# Designing a minibinder against dihydrofolate reductase

Let's begin with a histidine. It sits in a loop of our target, dihydrofolate reductase from an Alphaproteobacteria bacterium, and its ring offers both a flat face and hydrogen bonds. Nearby lie leucines, prolines and several positive side chains.

Here is the target: MSIELVVAVAQNGVIGAGGKMPWHIPDDLKHFKKITTGHPILMGRKTWESLPRKPLPNRKNIVMTSQSLNVPPEVICVATIEEAIAAASEGEGGSEGGEKLMVIGGGKIYKLFEPYASCIHLTEINADIEGDTYFHITNSDAWQETSRETHPLMEPNSHHSHPYAFTTLVRIK

And here is our starting binder, a helical protein of 71 residues: HESGAEREERERAEREDAENDALYDKLAPLMIARGQTDELKKILFLVVMSANHEERQAVKARMEALIAELQ

Structure prediction before any mutation:
Amino acid sequence: MSIELVVAVAQNGVIGAGGKMPWHIPDDLKHFKKITTGHPILMGRKTWESLPRKPLPNRKNIVMTSQSLNVPPEVICVATIEEAIAAASEGEGGSEGGEKLMVIGGGKIYKLFEPYASCIHLTEINADIEGDTYFHITNSDAWQETSRETHPLMEPNSHHSHPYAFTTLVRIK
Amino acid sequence: HESGAEREERERAEREDAENDALYDKLAPLMIARGQTDELKKILFLVVMSANHEERQAVKARMEALIAELQ
């Protein structure tokens, strides 16, 4: 079981403002779908409540909360990291569990799972952006960048608010 | 291997996704110009996360109505 973070972050560490992402990068949402589809996803209650369409299709949806939450029967609520890992390891009908658990936020959930993560799928939004929720890698020496795909703005347009890059960080210690 | 029926559904999904991407490209500047970026983000989420024909047609209809209203 590999625990992996999926996070889009501004240059100044912002991942959210007022419960929303304060940028518009359509390719990032497509990228997110591509890397998470077919894997269990883990999120906090606030992230679950923010989804315009839920559960996310073609993925086992796991919500970490200590409170009661009314969810569709296919959604799994857990209260602890151990429970989240167990839920992610279970297949339908007792089949083999997933090889990856994709942690999709929010800020408290990223902080909770970062010590256990072996990989970070990072979208770097190349701008300083005002916000109230942050993600910072606590020990940069523990991580090695293994890939980078840079997307500059070719022209101002309605599709992308900022230049960005997709990077992959792998834990080395 | 993919069956004939599975191939037909995949090809329909690809066509419908492409249609919705094109509608989104047309809609996005109209909504941005009016400061409606929060609603546009929700529409994008629905376009990207559509899982079946019914969902793809529902968001298509929503985008077409908005384009007609905002033009």
């Amino acid at each position: 079981m590999s625990i992996e973070l999926v996070v889009a972050v501004a240059q100044n560490g912002v991942i959210g403002a007022g419960g929303k992402m304060p940028w518009h990068i359509p390719d990032d949402l497509k990228h997110f779908k591509k890397i998470t589809t077919g894997h269990p996803i883990l999120m906090g209650r606030k992230t679950w409540e923010s989804l315009p369409r839920k559960p996310l299709p073609n993925r086992k949806n796991i919500v970490m909360t200590s409170q009661s939450l009314n969810v569709p029967p296919e959604v799994i609520c857990v209260a602890t990291i151990e429970e989240a890992i167990a839920a992610a390891s279970e297949g339908e009908g007792g089949s083999e569990g997933g090889e990856k658990l994709m942690v999709i936020g929010g800020g408290k959930i990223y902080k909770l799972f970062e010590p256990y993560a072996s990989c970070i799928h990072l979208t770097e939004i190349n701008a300083d952006i005002e916000g109230d929720t942050y993600f910072h890698i606590t020990n940069s020496d523990a991580w090695q960048e293994t890939s980078r795909e840079t997307h500059p703005l070719m022209e101002p347009n309605s599709h992308h608010s900022h230049p960005y890059a997709f990077t992959t960080l792998v834990r080395i210690k | 291997h993919e069956s004939g029926a599975e191939r037909e559904e995949r090809e329909r999904a690809e066509r419908e996704d492409a249609e919705n991407d094109a509608l989104y490209d047309k809609l996005a500047p109209l909504m941005i110009a009016r400061g409606q970026t929060d609603e546009l983000k929700k529409i994008l989420f629905l376009v990207v996360m559509s899982a079946n024909h019914e969902e793809r047609q529902a968001v298509k209809a929503r985008m077409e109505a908005l384009i007609a209203e905002l033009q």

The structures and effects you will meet are all computed, not measured, and real binding may differ.

## 1. Valine in place of Thr37

The binder's Thr37, in helix 2, has no steady contact with the target. If it becomes valine, predicted binding is better. Val37 only grazes that histidine, the target's His24, so a slightly greasier surface may help, though the contacts explain little. This becomes the running best.

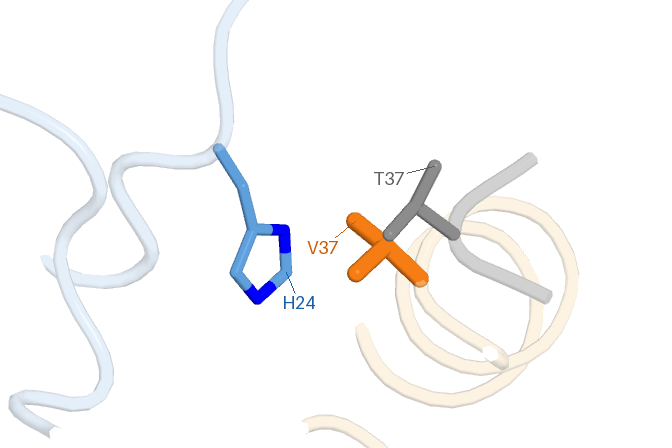
Valine in place of Thr37 near the target's His24, with the old side chain gray, the new one orange and target residues blue. The close-ups each come from a single predicted structure, whose polar contacts are dashed; the text counts only contacts that most of the models share.

## 2. Phenylalanine in place of Ile32, asparagine in place of Asp38

Ile32, in binder helix 1, makes no regular contact, while Asp38 forms a salt bridge with the target's Lys20. Consider this pair, which is expected to worsen binding. Phe32 reaches the target's His24 and Ser158, but neutral Asn38 gives up the bridge, and binder Ala28 leaves the target's His159. Either loss could outweigh the new packing.

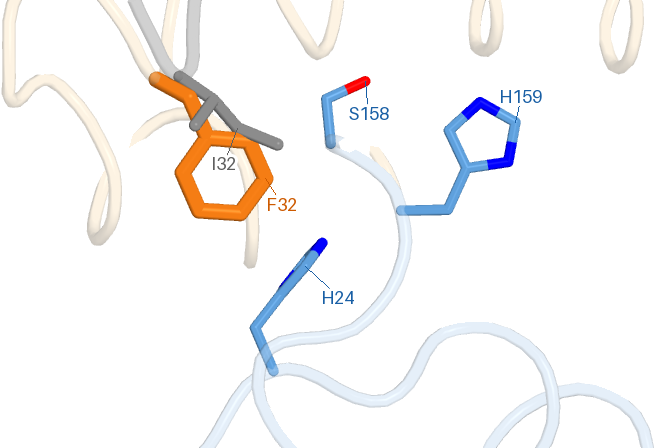
Phenylalanine in place of Ile32, with the target's His24, Ser158 and His159.

## 3. Isoleucine in place of Tyr24

The binder's Tyr24, in helix 1, hydrogen-bonds to the target's His24 and rests against its Pro26. Introduced here, isoleucine is a predicted setback. Lacking ring and hydroxyl, it merely brushes the target's His159. Several helix 2 contacts go too, suggesting that tyrosine helps seat both helices.

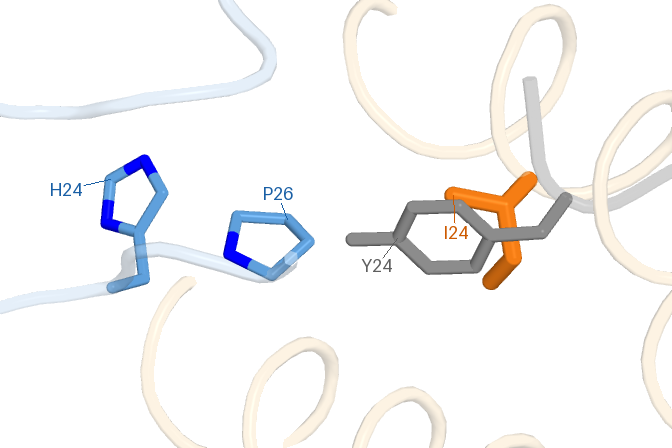
Isoleucine in place of Tyr24, with the target's His24 and Pro26.

## 4. Arginine in place of Phe45, glutamate in place of Met49

Both sit in binder helix 2. Phe45 nestles among the target's Leu29, Leu51, Pro52, Arg53 and Leu56, and Met49 meets its Leu29, Phe32, Lys33 and Leu56. For this candidate, we predict a large loss of affinity. Arg45 keeps only Leu29 and Pro52, while Glu49 keeps Leu56 and bridges to the target's Arg59. Stripping so much hydrophobic packing probably costs more than the bridge returns.

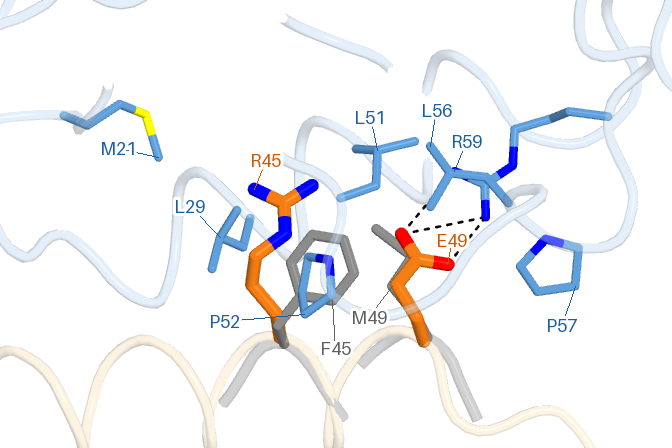
Arginine in place of Phe45 and glutamate in place of Met49, with target residues including Leu29, Leu56 and Arg59.

## 5. Glutamate in place of Lys41, leucine in place of Ala51

The binder's Lys41 hydrogen-bonds to the target backbone at Met21 and Trp23 and leans on His24. Ala51, in a binder loop, touches the target's Pro57. If both substitutions are introduced, modelled binding weakens. Leu51 finds no new partner. Glu41 bonds to His24 but cannot donate to backbone carbonyls as lysine can, which is the likely cost.

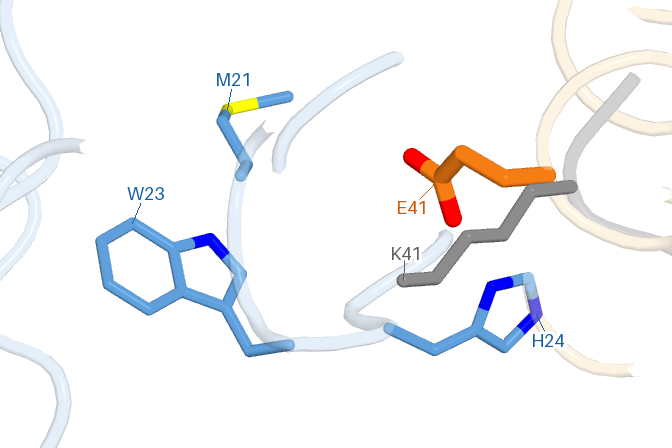
Glutamate in place of Lys41, with the target's Met21, Trp23 and His24.

## 6. Methionine in place of Leu40

Leu40, in binder helix 2, lies against the target's His24. The methionine variant comes out about level in predicted affinity. One medium-sized hydrophobic side chain apparently does the other's job on the same ring, and we keep leucine.

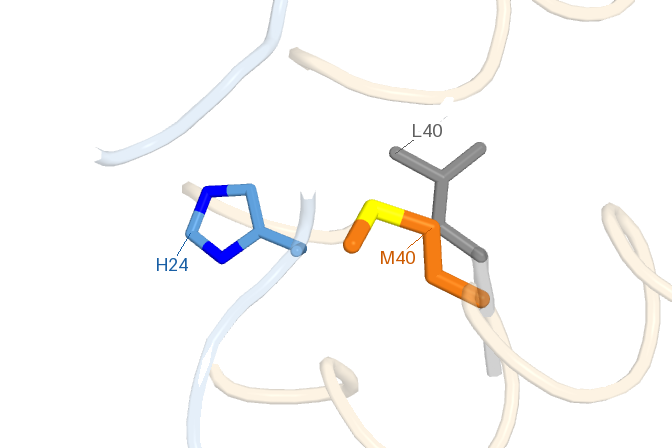
Methionine in place of Leu40, beside the target's His24.

## 7. Glutamine in place of Leu40, tyrosine in place of Ala51

These binder residues touch the target's His24 and Pro57, respectively. If both are changed, computed binding is far poorer. The complex cannot be placed reliably, so we have no contacts to read. Polarity at 40 or bulk at 51 could be responsible.

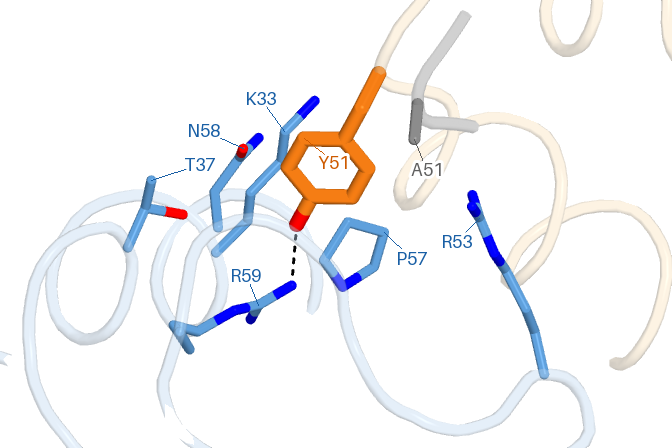
Tyrosine in place of Ala51, with target residues including Pro57, Asn58 and Arg59.

## 8. Arginine in place of Glu8, glutamate in place of Met49

Glu8, in binder helix 1, has no steady target contact, while Met49 lies against the target's Leu29, Phe32, Lys33 and Leu56. Consider this combination, which is expected to improve binding. Arg8 also stays clear. Glu49 packs against Lys33 and Leu56 and forms a salt bridge with the target's Arg59. That pairing is a plausible reason, though we cannot separate the substitutions. Both join the running best, and arginine at 45 now looks the likelier problem in candidate 4.

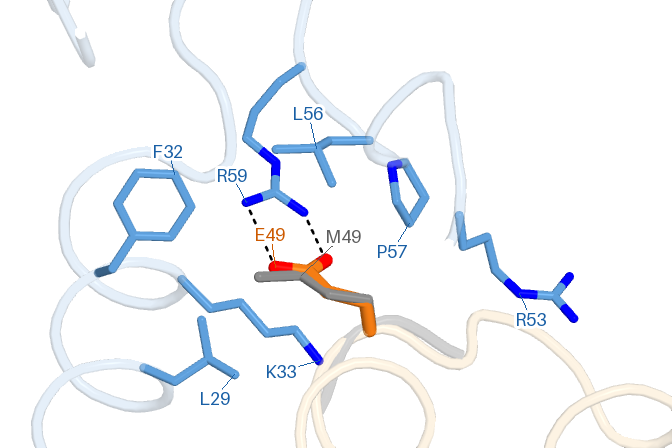
Glutamate in place of Met49, with target residues including Lys33, Leu56 and Arg59.

## 9. Tyrosine in place of Asp25, glutamate in place of Phe45

The binder's Asp25 hydrogen-bonds to the target's His159, and Phe45 occupies the leucine-rich patch. Together, these substitutions are a severe predicted setback. Tyr25 trades its bond for packing on the target's Pro26 and His159. Glu45 loses the target's Leu51, Arg53 and Leu56, just as arginine did, which suggests that neither charge suits this spot.

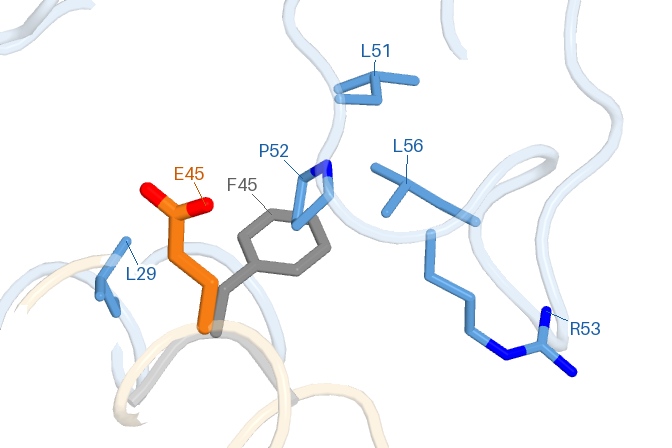
Glutamate in place of Phe45, with the target's Leu29, Leu51, Pro52, Arg53 and Leu56.

## 10. Tyrosine in place of Leu40

In the running best, binder Leu40 only skims the target's His24. For tyrosine, the prediction is a loss of affinity. Yet Tyr40 both packs against that histidine and hydrogen-bonds to it. The contacts don't explain this result, a reminder that more of them need not mean a better design.

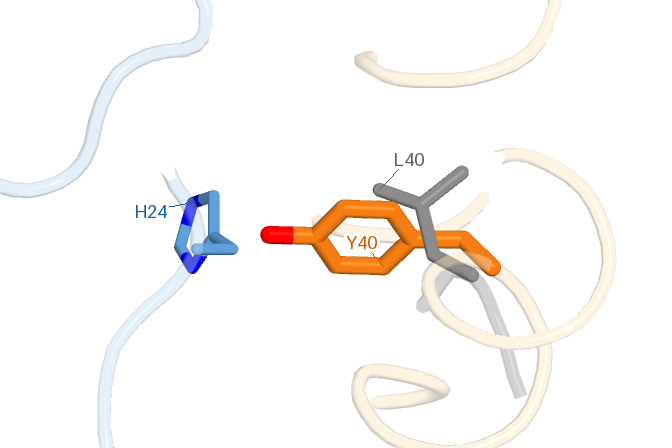
Tyrosine in place of Leu40, beside the target's His24.

## 11. Phenylalanine in place of Leu40, proline in place of Lys42

Binder Leu40 grazes the target's His24, and Lys42 rests on its Pro52. If we introduce both substitutions, modelled binding weakens sharply. The new residues meet those same partners, but binder Asp38 and Lys41 lose packing on the target's Lys20 and His24. Proline may distort helix 2, and another ring at 40 may contribute.

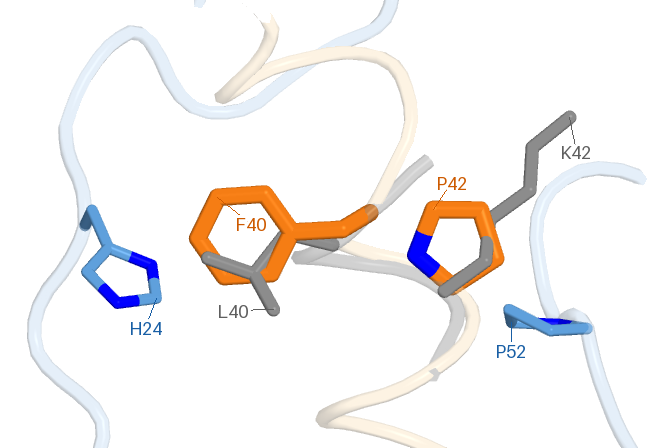
Phenylalanine in place of Leu40 and proline in place of Lys42, with the target's His24 and Pro52.

## 12. Valine in place of Glu49

The binder's Glu49 bridges to the target's Arg59 and lies along its Lys33 and Leu56. The valine variant shows a large drop in predicted affinity, with no trustworthy pose. Short, branched valine presumably offers neither glutamate's charge nor methionine's reach.

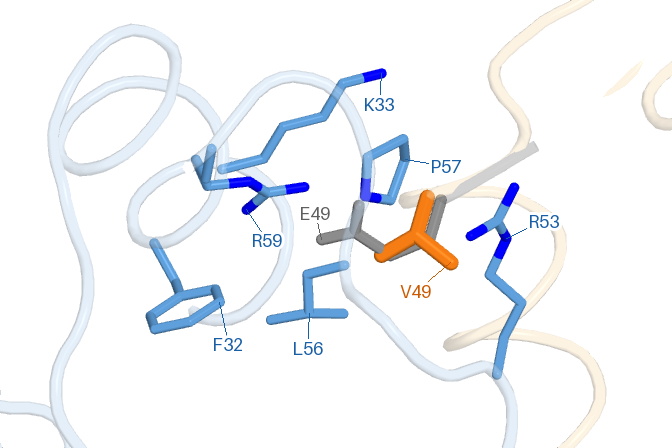
Valine in place of Glu49, with target residues including Lys33, Leu56 and Arg59.

## 13. Phenylalanine in place of Ile32, lysine in place of Glu49

Binder Ile32 now brushes the target's Ser158, and Glu49 holds its Arg59. If both are replaced, binding is expected to be far poorer. Again the pose is too uncertain to interpret. Lysine near the target's Lys33 and Arg59 would plausibly be repelled, but Phe32 also appeared in an earlier setback.

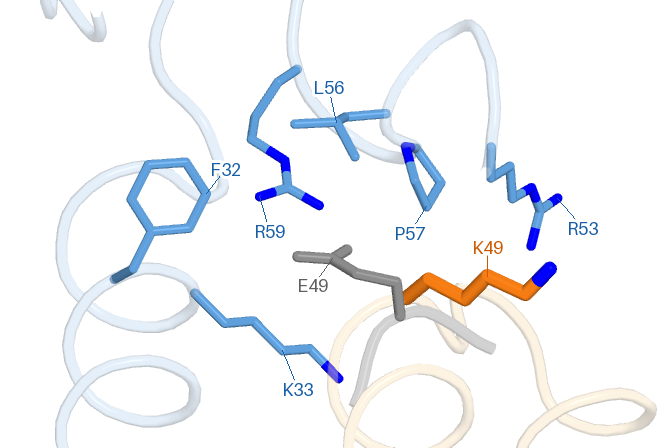
Lysine in place of Glu49, with target residues including Lys33, Arg53 and Arg59.

## 14. Glutamate in place of Lys41, leucine in place of Glu55

Binder Lys41 grips the target backbone at Met21 and Trp23, and Glu55, in helix 3, pairs with the target's Arg53. Consider this pair, which worsens predicted binding. Glu41 again swaps the backbone bonds for one to His24, and Leu55 only packs against Arg53. Binder Ser50 gains a hydrogen bond to that arginine, apparently too little compensation.

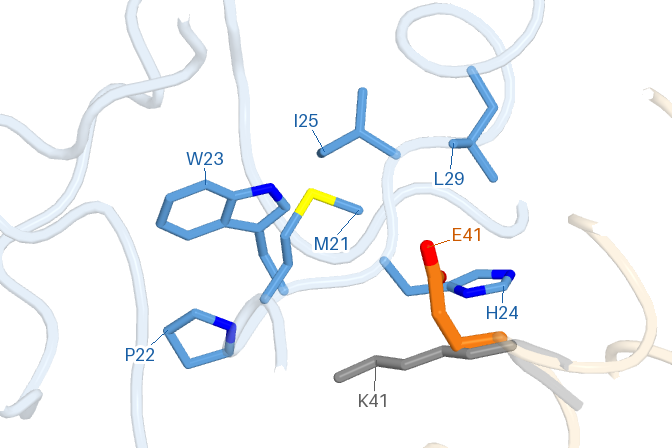
Glutamate in place of Lys41, with target residues including Met21, Trp23 and His24.

## 15. Valine in place of Leu46

Leu46, in binder helix 2, leans on the target's Arg53. Introduced here, valine is a neutral change for modelled binding. The shorter side chain scarcely reaches the arginine, so this contact probably contributes little. Leucine stays.

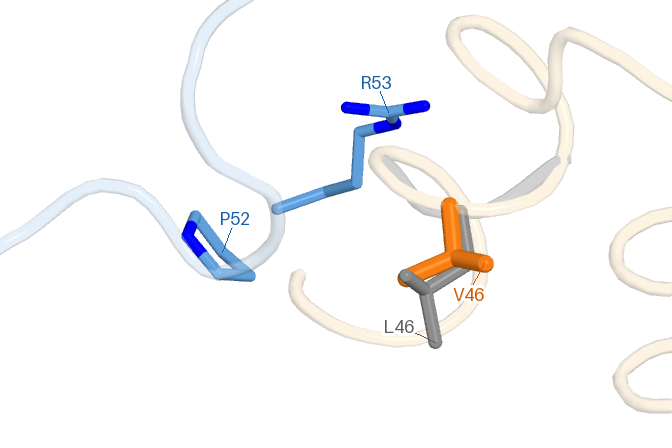
Valine in place of Leu46, with the target's Pro52 and Arg53.

## 16. Tyrosine in place of Asp21, phenylalanine in place of Leu44

Asp21, in binder helix 1, forms a salt bridge with the target's Lys30, and Leu44, in helix 2, covers the target's His24, Pro26 and Leu29. For this candidate, we predict a gain of affinity. Phe44 keeps those partners and adds Lys30, against which Tyr21 also packs. Two rings along the lysine's hydrocarbon stem may be worth more than the bridge, though neither can take sole credit. Both are carried forward.

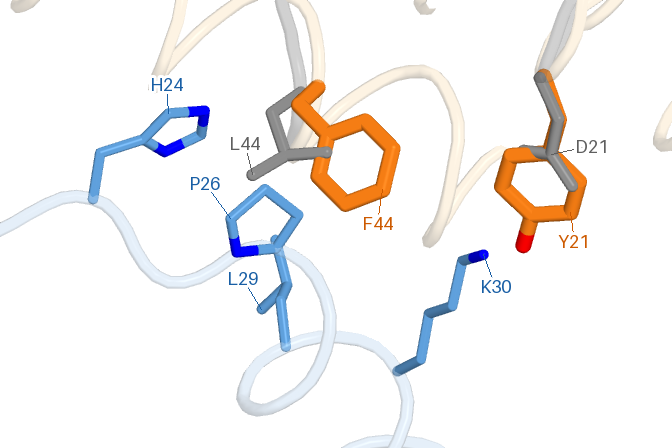
Tyrosine in place of Asp21 and phenylalanine in place of Leu44, with the target's His24, Pro26, Leu29 and Lys30.

## What this target wants

Candidate 16 is our overall best, carrying Arg8, Tyr21, Val37, Phe44 and Glu49. Its interface is modelled with confidence, and its predicted binding is far better than the starting binder's.

Here is its sequence: HESGAERRERERAEREDAENYALYDKLAPLMIARGQVDELKKIFFLVVESANHEERQAVKARMEALIAELQ

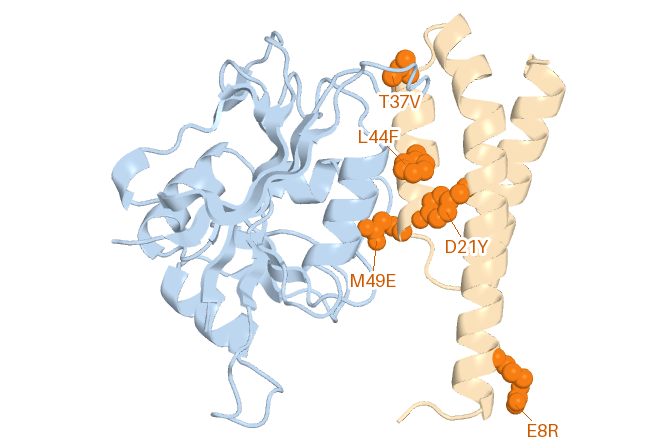
The final complex, with the target pale blue, the binder pale orange and side chains that differ from the start as orange spheres.

The predictions favor a hydrophobic center on binder helix 2, with Phe45 in the patch around the target's Leu29 and Leu56, flanked by Phe44 and Val48. On helix 1, they favor Tyr24 bonding to the target's His24, and Tyr21, tested only with Phe44, against the target's Lys30.

Around that center, they favor binder Lys41 donating to the target backbone, and acidic side chains at 38, 49 and 55 facing the target's Lys20, Arg59 and Arg53, with the clearest evidence at 49. Valine is preferred to threonine at 37, while 40 accepts leucine or methionine and 46 accepts leucine or valine.

They discourage isoleucine at binder position 24, a ring at 40 and valine at 49. On the evidence of paired substitutions, they also warn against charge at 45, charge reversal at 41 or 49, and proline within helix 2.